# Design review: an antibody Fv against a Dinophyceae ADF-H domain-containing protein

Target sequence: MASGGGAADGGLFRRDGGVKVSSGLDVSDPGIAEAWAKVRTDSDAETWMLLEYEGKSKLKVRASGAGGAEELLASITDDQILFGGLRTKAGKFICLMCMGEDAGAMARGRAAAHKNAAVNALDGTIGEVCGKNKEEFSENLAKVEF

Starting Fv: VH: QVQLQESGPGLVKPSETLSLTCTVSGFSVSDYELHWVRQAPGKGLEWLGVIFISGVTKYNTPFTSRLTISVDTSKNQFSLKLSSVTAADTAVYYCARFDRVSNDHWGQGTLVTVSS VL: EIVLTQSPDFQSVTPKEKVTITCRASQSVGKYLHWYQQKPDQSPKLLIKHATTLQSGIPSRFSGSGSGTDFTLTINSLEAEDAATYYCQQSNSLPFTFGQGTKLEIK

A model of the two together, with the target as the first chain:
């Protein structure tokens, strides 16, 4: 079966009664939108948030904060797949993806297919910081001031 | 009860396409990652590939040009096609659902012999 | 690709003895190492998931240990019904890979 990577067709997803979202990723937890609204607000102290899986196909807020990269990295382990977002000092919004190398191949394969849905849940992001493990993620995160 | 059952021809000629179907019950093929594994007579287990819930497939490296895994949600089946077979493709083929929370579910296996 | 090397390839064992089978991964697989039992003409049967978790319905004489690259399946007080081939399998990286197998026979 071909991947869902085709342009406008979005692959093989259907909306006839059994499909949650186009990728099968559930981002409907209102806590996600609530946390992201704070990070998007220039006057709010919180500049970053992380999302974690609840089961195989649903995301929930893991953590958020105002303490920059050191605080964010302290909450990451290589046994998890994490998505997230941050507001830069310049007021731009960047999505985050850390693919823990100890999370197992099935979790990483699902996460790869979920990337677009996770990014779309964080409205207004114009770039990304990704890593295939915590080390690479940390190196790439260091290039961003937030 | 969760069940998986392989079906298809037991004999395939060299250079032709091996085609198998896994019929499942007790769950929907659209809700789980589904795998194919094979075992040549007297040999060990060899993972062939997986189809993710998203429809994305990943295949073991030797099979990337010859293997296709697909689902048919209307029939609650998923399938394997392996093109250009040789005697080295003679094996028992298993379909499987690997589950993090519960036990694995394997089909009982079907022997496919590649012979002139 | 992660290669799993089991030891020994074959072992003939007296009933009631302790059996140890090892599996070494060519690179770390974390906790994503699983043990299967396979009897002739049967599908593989999962014994241990995630290195140490005994599956429902598997006798308590089976246990697993290890993490990273070195793993052990232990059968404490072997029974005649344990004669089978045992495989380790990793799910840390695709492709999934299996060890070459360890055949146990009863003396």
């Amino acid at each position: 079966m071909a991947s869902g990577g085709g342009a406008a067709d979005g692959g093989l997803f259907r909306r006839d009664g059994g499909v949650k979202v186009s990728s099968g990723l559930d981002v409907s937890d209102p806590g996600i939108a609530e946390a992201w609204a704070k990070v998007r607000t220039d006057s709010d102290a919180e500049t970053w948030m992380l999302l974690e899986y609840e089961g195989k196909s649903k995301l929930k807020v893991r953590a958020s904060g105002a303490g920059g990269a050191e605080e964010l990295l302290a909450s990451i382990t290589d046994d998890q797949i994490l998505f997230g977002g941050l507001r830069t000092k310049a007021g731009k919004f960047i999505c985050l993806m850390c693919m823990g190398e100890d999370a197992g191949a099935m979790a990483r394969g699902r996460a790869a297919a979920h990337k677009n849905a996770a990014v779309n849940a964080l409205d207004g992001t114009i770039g990304e910081v990704c890593g295939k493990n915590k080390e690479e993620f940390s190196e790439n995160l260091a290039k961003v001031e937030f | 009860q969760v069940q998986l059952q392989e079906s298809g021809p037991g004999l395939v000629k060299p250079s032709e396409t091996l085609s198998l179907t896994c019929t499942v019950s007790g769950f929907s093929v659209s809700d789980y990652e589904l795998h194919w594994v094979r075992q040549a007579p007297g040999k060990g287990l060899e993972w062939l590939g997986v189809i993710f819930i998203s429809g994305v497939t990943k295949y073991n490296t030797p099979f990337t040009s010859r293997l296709t895994i697909s689902v048919d949600t209307s029939k609650n089946q998923f399938s394997l096609k392996l093109s250009s077979v040789t005697a080295a493709d003679t094996a028992v083929y298993y379909c499987a659902r690997f589950d993090r929370v519960s036990n694995d579910h394997w089909g009982q296996g079907t022997l496919v012999t590649v012979s002139s | 690709e992660i290669v799993l090397t089991q030891s020994p390839d074959f072992q003939s064992v007296t009933p009631k003895e302790k059996v140890t089978i090892t599996c070494r991964a060519s690179q770390s697989v974390g906790k994503y190492l699983h043990w299967y039992q396979q009897k002739p003409d049967q599908s593989p049967k999962l014994l241990i998931k995630h290195a140490t978790t005994l599956q429902s319905g598997i006798p308590s004489r089976f246990s697993g240990s290890g993490s990273g690259t070195d793993f052990t399946l232990t059968i404490n007080s072997l029974e005649a019904e344990d004669a089978a081939t045992y495989y380790c399998q990793q799910s840390n990286s695709l492709p999934f890979t299996f060890g070459q197998g360890t055949k146990l026979e009863i003396k």

The site on this ADF-H domain-containing protein comprised a loop from G55 to S57, a second loop from E101 to G104, and the helical residues A105 to R110 and A113. It offered basic side chains (K56, R108, R110), acidic ones (E101, D102) and a hydrophobic patch (A105, M106).

Binder residues carry H: for the heavy chain or L: for the light chain, and target residues have no prefix. Numbering is sequential along each chain. All structures and binding outcomes here were computed, not measured.

## 1. H:S54T

This substitution added a methyl group in CDR-H2 of the starting Fv, which had no reliable pose from which to read contacts. The variant was predicted to bind less well than the start. It also lacked a reliable pose, leaving the decline unexplained.

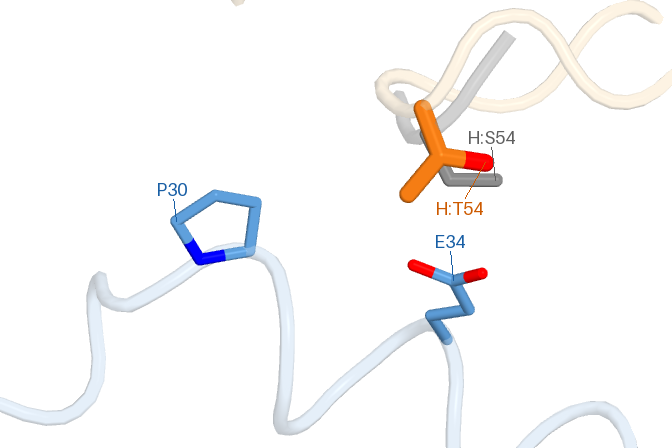
H:S54T near P30 and E34, with the old binder laid onto the new pose, the old side chain gray, the new one orange and target residues blue. Only one of the repeated predictions is pictured each time, with dashes for its possible hydrogen bonds; the text goes by what most predictions agree on, which may be fewer bonds.

## 2. H:R100S

A long, positive side chain in CDR-H3, with no assignable contacts, became a small, neutral one. The change increased predicted affinity, and this variant became the working design. The Fv now took a defined pose, although H:S100 made no lasting target contact. The benefit probably came from removing an arginine poorly suited to a site containing K56 and R110.

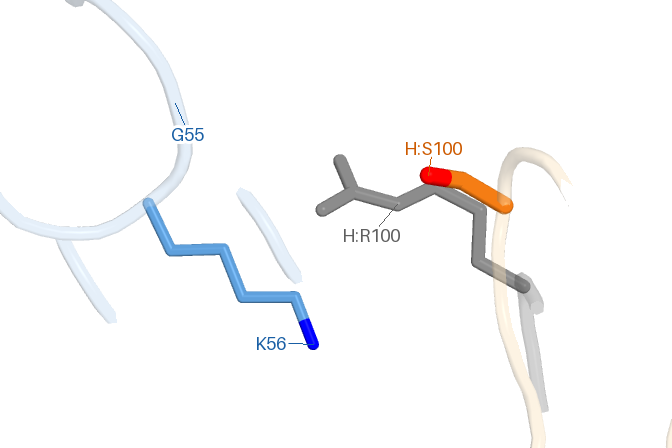
H:R100S with target residues G55 and K56.

## 3. H:H35L

Leucine replaced a CDR-H1 histidine that rested against M106. The variant was assessed as a much worse binder in the predictions and was dropped. No dependable pose remained, suggesting that hydrophobicity alone could not replace the flat shape or polar groups of the histidine ring.

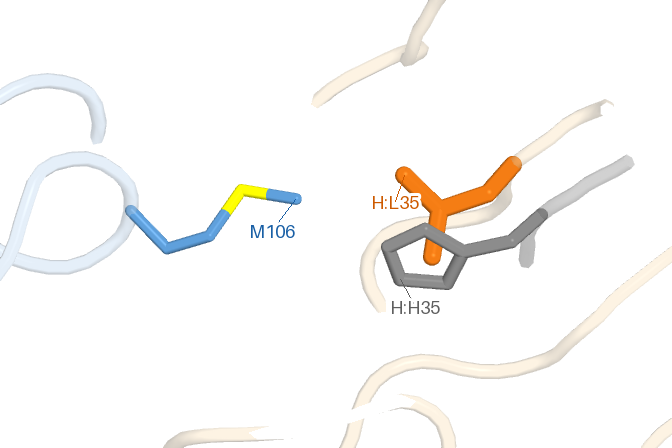
H:H35L with target residue M106.

## 4. H:F52D/L:Y32H

H:F52 in CDR-H2 had packed against M106, G109 and R110. L:Y32 in CDR-L1 had lain along D102 to G104, hydrogen-bonding to the backbone of D102 and A103. There was reason to expect much weaker binding from this pair, and it was not kept. The Fv could no longer be placed reliably. Putting a charge against M106 was a plausible cause, but the two effects could not be separated.

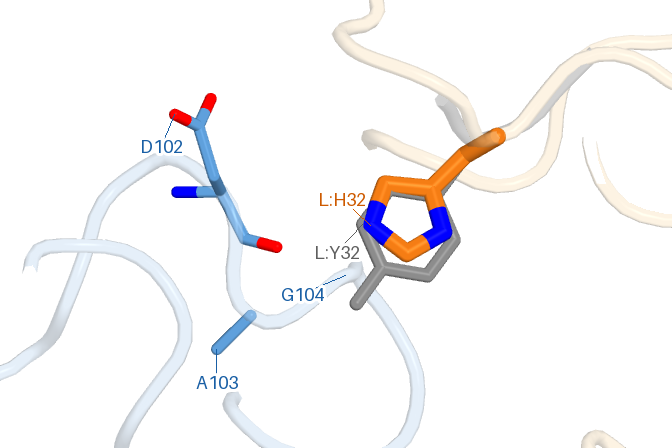
L:Y32H beside D102, A103 and G104, with the variant laid onto the earlier pose.

## 5. H:E33D

This substitution shortened a CDR-H1 glutamate that formed salt bridges with K56 and R110 and packed against M106 and R110. It severely hindered modelled binding, so glutamate stayed. The pose became uncertain even though the charge was preserved, which suggested that the acid needed its full reach.

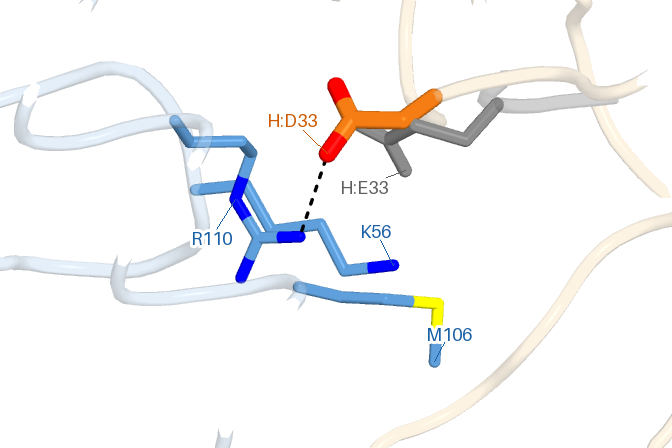
H:E33D with K56, M106 and R110.

## 6. H:Y32F/H:F52L

H:Y32, which only grazed K56, lost its hydroxyl, while leucine replaced the H:F52 ring that lay against M106, G109 and R110. Together they reduced predicted binding and were set aside. No clear pose emerged. Leucine may have covered the helix less well than a flat ring, though the missing hydroxyl could also have mattered.

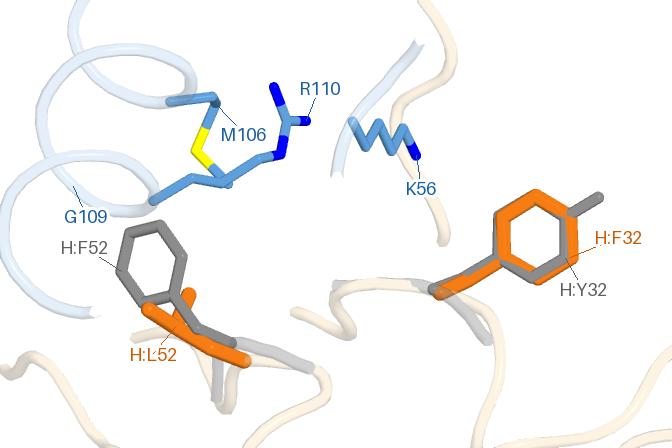
H:Y32F/H:F52L near K56, M106, G109 and R110, with the variant laid onto the earlier pose.

## 7. L:L94V

Valine replaced the CDR-L3 leucine that packed against A105. Carrying it, the Fv was predicted to be greatly impaired relative to the working design, and leucine was retained. The variant had no trustworthy pose. Valine is shorter and branches nearer the backbone, so it may have failed to reach the small alanine side chain.

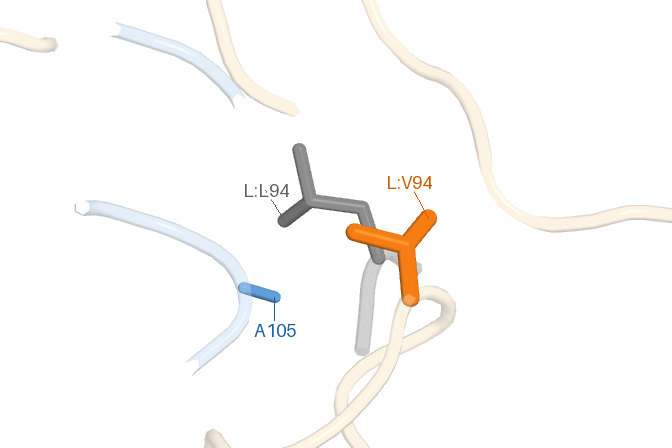
L:L94V with target residue A105.

## 8. L:S93R

Arginine replaced a CDR-L3 serine that only brushed A105 and R108. The change greatly increased computed affinity and entered the working design.

L:R93 formed a salt bridge with E101, hydrogen-bonded to its backbone and packed against R108 despite their like charges. The pose shifted: L:S28 and L:N92 gained hydrogen bonds to D102, and L:N92 also bonded to the G104 backbone. The H:E33 bridge to K56 and the L:Y32 bond to the D102 backbone were lost. A firmer hold on the acidic loop apparently outweighed these costs.

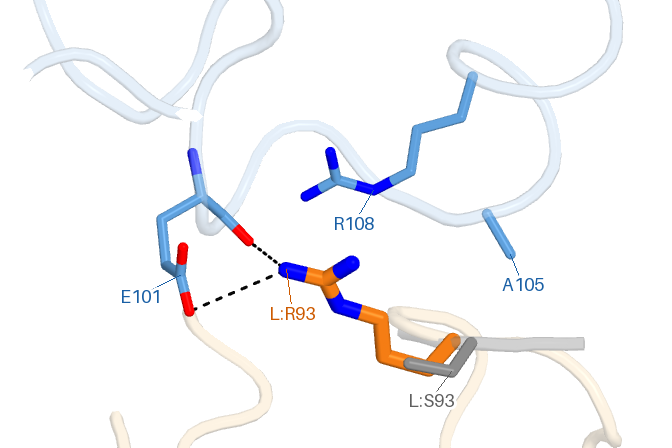
L:S93R with E101, A105 and R108.

## 9. L:G30R

Arginine replaced a CDR-L1 glycine in marginal contact with D102. The predictions marked this as a far worse binder, and it was discarded. No reliable pose remained. Despite the nearby acids, there may have been too little room for arginine, or the binder loop may have needed glycine's flexibility.

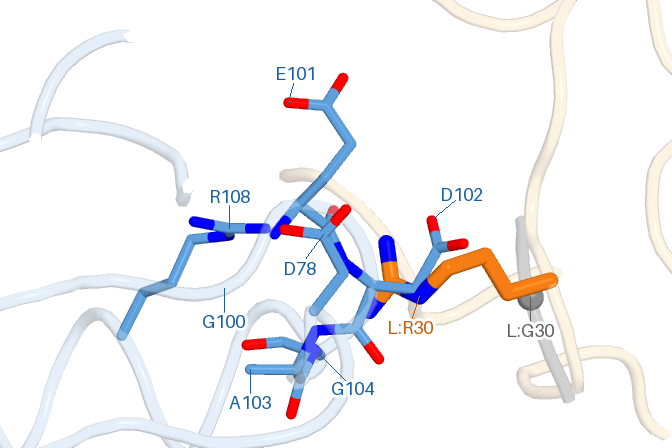
L:G30R near D78, G100 to G104 and R108, with the variant laid onto the earlier pose.

## 10. H:F52P

Proline replaced the phenylalanine that now rested on M106 and G109. Binding was expected to be much weaker, so phenylalanine stayed. The variant lacked a settled pose, probably because proline both removed the aromatic surface and constrained the CDR-H2 backbone.

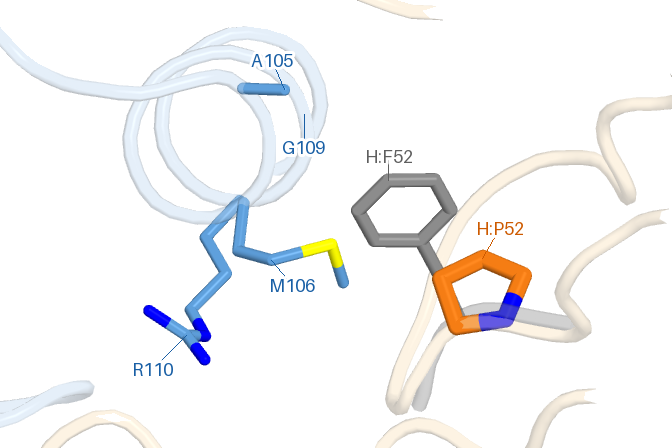
H:F52P near A105, M106, G109 and R110, with the variant laid onto the earlier pose.

## 11. L:Y32W/L:R93E

L:Y32 had covered D102 to G104 and bonded to the A103 backbone, while L:R93 had engaged E101 and R108. The pair hindered predicted binding and was not adopted.

L:W32 bonded to the D102 backbone and packed against A103 and G104, but L:E93 hardly reached A105 and R108. L:S28 and L:N92 lost their bonds to D102. Charge reversal beside E101 was the likeliest cause, although it was not tested alone.

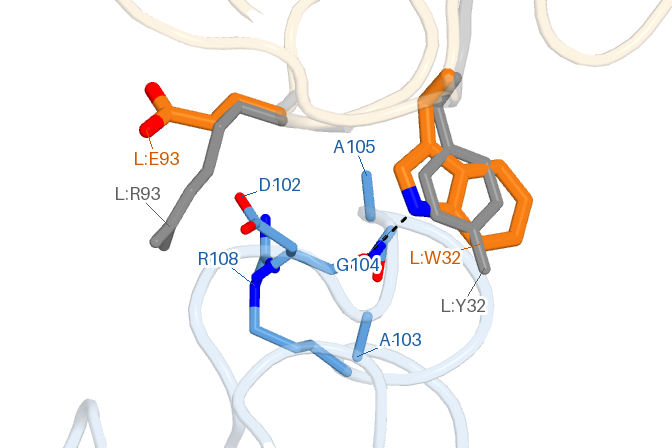
L:Y32W/L:R93E near D102 to A105 and R108, with the old binder laid onto the new pose.

## 12. L:Y32N

A small amide replaced the same tyrosine, which lay along D102 to G104 and bonded to the A103 backbone. With it, the Fv was improved in modelled binding and became the working design.

L:N32 hydrogen-bonded to the D102 backbone in a shifted pose, while L:S28 and L:N92 lost their bonds to D102. These contacts did not by themselves explain the gain. A smaller side chain may have let the target loop settle more comfortably.

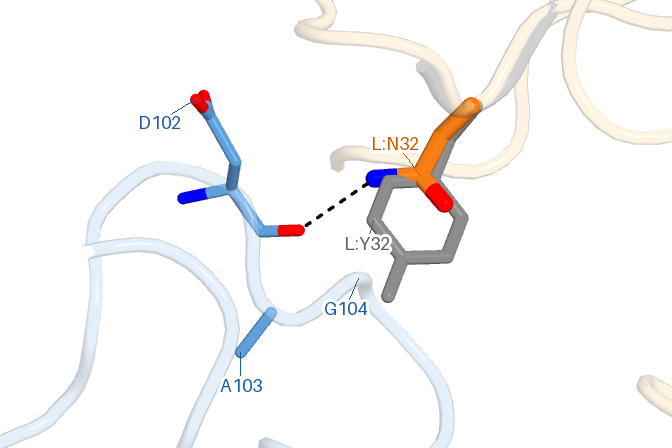
L:Y32N beside D102, A103 and G104, with the old binder laid onto the new pose.

## 13. L:N92Y

Tyrosine replaced a CDR-L3 asparagine that hydrogen-bonded to the backbone of E101 and G104 and, through its own main chain, to that of A105. The change decreased predicted affinity and was dropped.

L:Y92 kept the E101 and A105 bonds but lost the G104 bond. As the pose moved, H:E33 regained its bridge to K56, and the L:R93 bond to the target backbone switched from E101 to A103. The compact amide probably fitted this loop better than a bulky ring.

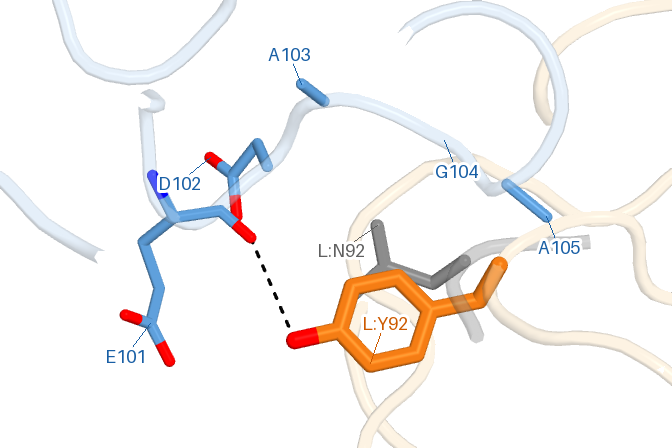
L:N92Y with target residues E101 to A105.

## 14. H:G55L

Leucine replaced a CDR-H2 glycine that skimmed R15 and K20. Binding was expected to be about the same, and the working design stood. The pose shifted, but H:L55 found no consistent partner, suggesting that the position was peripheral.

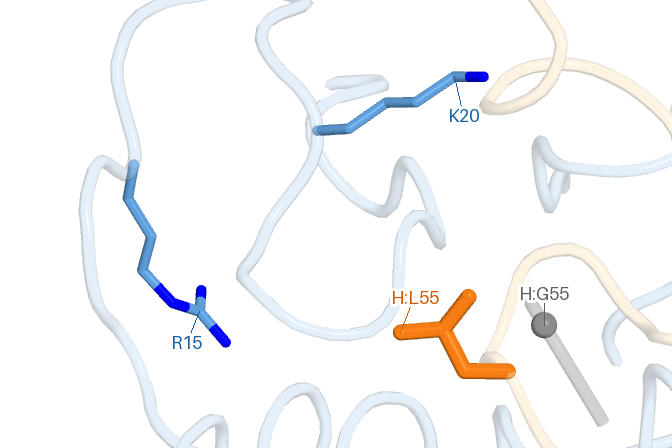
H:G55L with target residues R15 and K20.

## 15. H:Y32Q/H:S100D

Neither H:Y32 nor H:S100 held a steady target contact in the working design. Replacing them with glutamine and aspartate helped predicted binding, and both were carried forward.

H:Q32 hydrogen-bonded to K56, H:D100 formed a salt bridge with R110, and a shift in pose restored the H:E33 bridge to K56. Both new side chains plausibly suited this basic region, so neither could take sole credit.

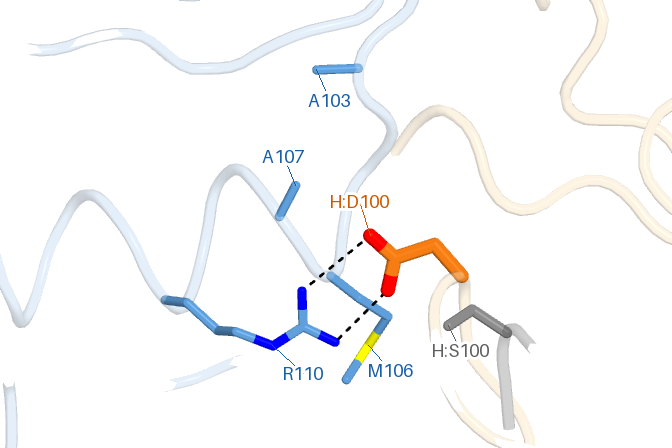
H:S100D with A103, M106, A107 and R110.

## 16. H:D100R

This substitution put the starting arginine back in place of the aspartate paired with R110. Its computed effect was to reduce binding, so aspartate stayed. H:R100 made no stable target contact, although the L:N92 backbone gained a bond to R108. As in variant 2, positive charge seemed unwelcome here, and this time a salt bridge was also lost.

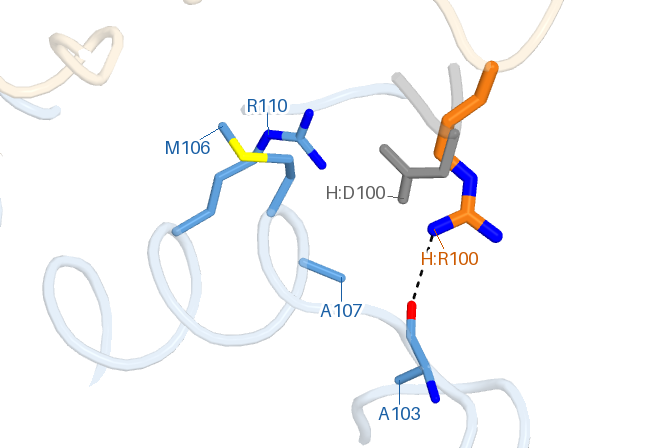
H:D100R with A103, M106, A107 and R110.

## 17. H:S54N/L:N32S

H:S54 had lightly touched A113, and L:N32 had hydrogen-bonded to the D102 backbone. Carrying both substitutions, the Fv was predicted to bind less well than the working design, and neither was kept. H:N54 still only grazed A113, while L:S32 merely brushed D102 and G104. Serine was probably too short to keep the bond, though a cost from H:S54N could not be excluded.

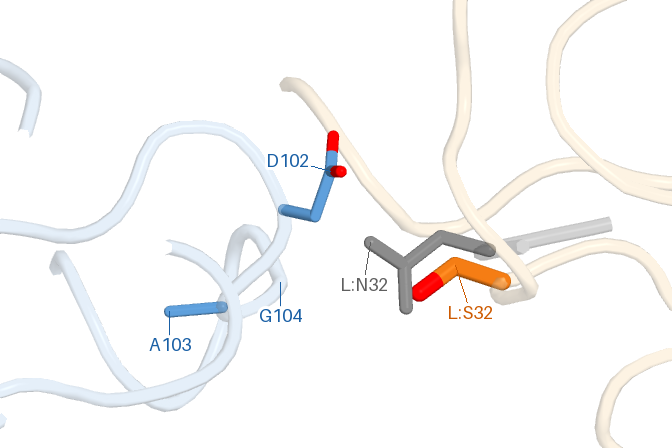
L:N32S with D102, A103 and G104.

## The best design and what the target favored

Variant 15 was the best overall. It differed from the start by H:Y32Q/H:R100D/L:Y32N/L:S93R and was predicted to bind far better, with a confidently modelled interface.

Final Fv: VH: QVQLQESGPGLVKPSETLSLTCTVSGFSVSDQELHWVRQAPGKGLEWLGVIFISGVTKYNTPFTSRLTISVDTSKNQFSLKLSSVTAADTAVYYCARFDDVSNDHWGQGTLVTVSS VL: EIVLTQSPDFQSVTPKEKVTITCRASQSVGKNLHWYQQKPDQSPKLLIKHATTLQSGIPSRFSGSGSGTDFTLTINSLEAEDAATYYCQQSNRLPFTFGQGTKLEIK

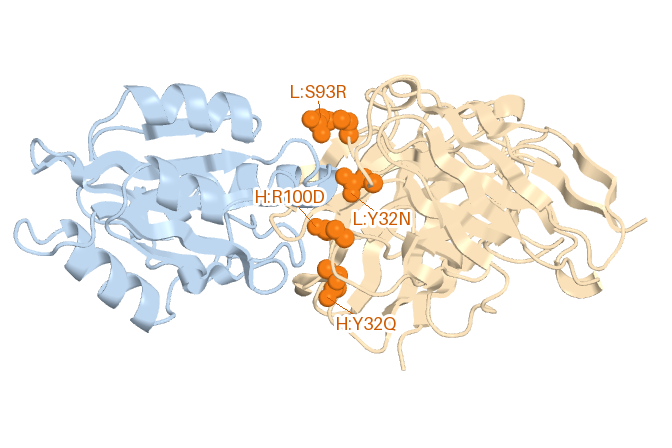
The whole final complex, with the target pale blue, the binder pale orange and side chains that differ from the start as orange spheres.

The predictions favored acidic and polar side chains facing K56 and R110. H:E33 bridged both, H:D99 paired with K56 and H:D100 with R110. H:Q32 and H:S102 hydrogen-bonded to K56, while H:I53 and H:V101 packed against it.

At A105 and M106, they favored closely fitted packing from the rings of H:H35 and H:F52 and a full-length leucine at L:L94, accompanied by L:F96. The main chains of L:S91 and L:N92 bonded to the A105 backbone. Along the acidic loop, they favored a long basic side chain, L:R93, facing E101, and compact amides at L:N32 and L:N92.

The changes to avoid, by these predictions, were shortening H:E33 or L:L94, removing the ring of H:H35 or H:F52, enlarging L:N92 to tyrosine, and putting arginine in place of H:D100 or L:G30.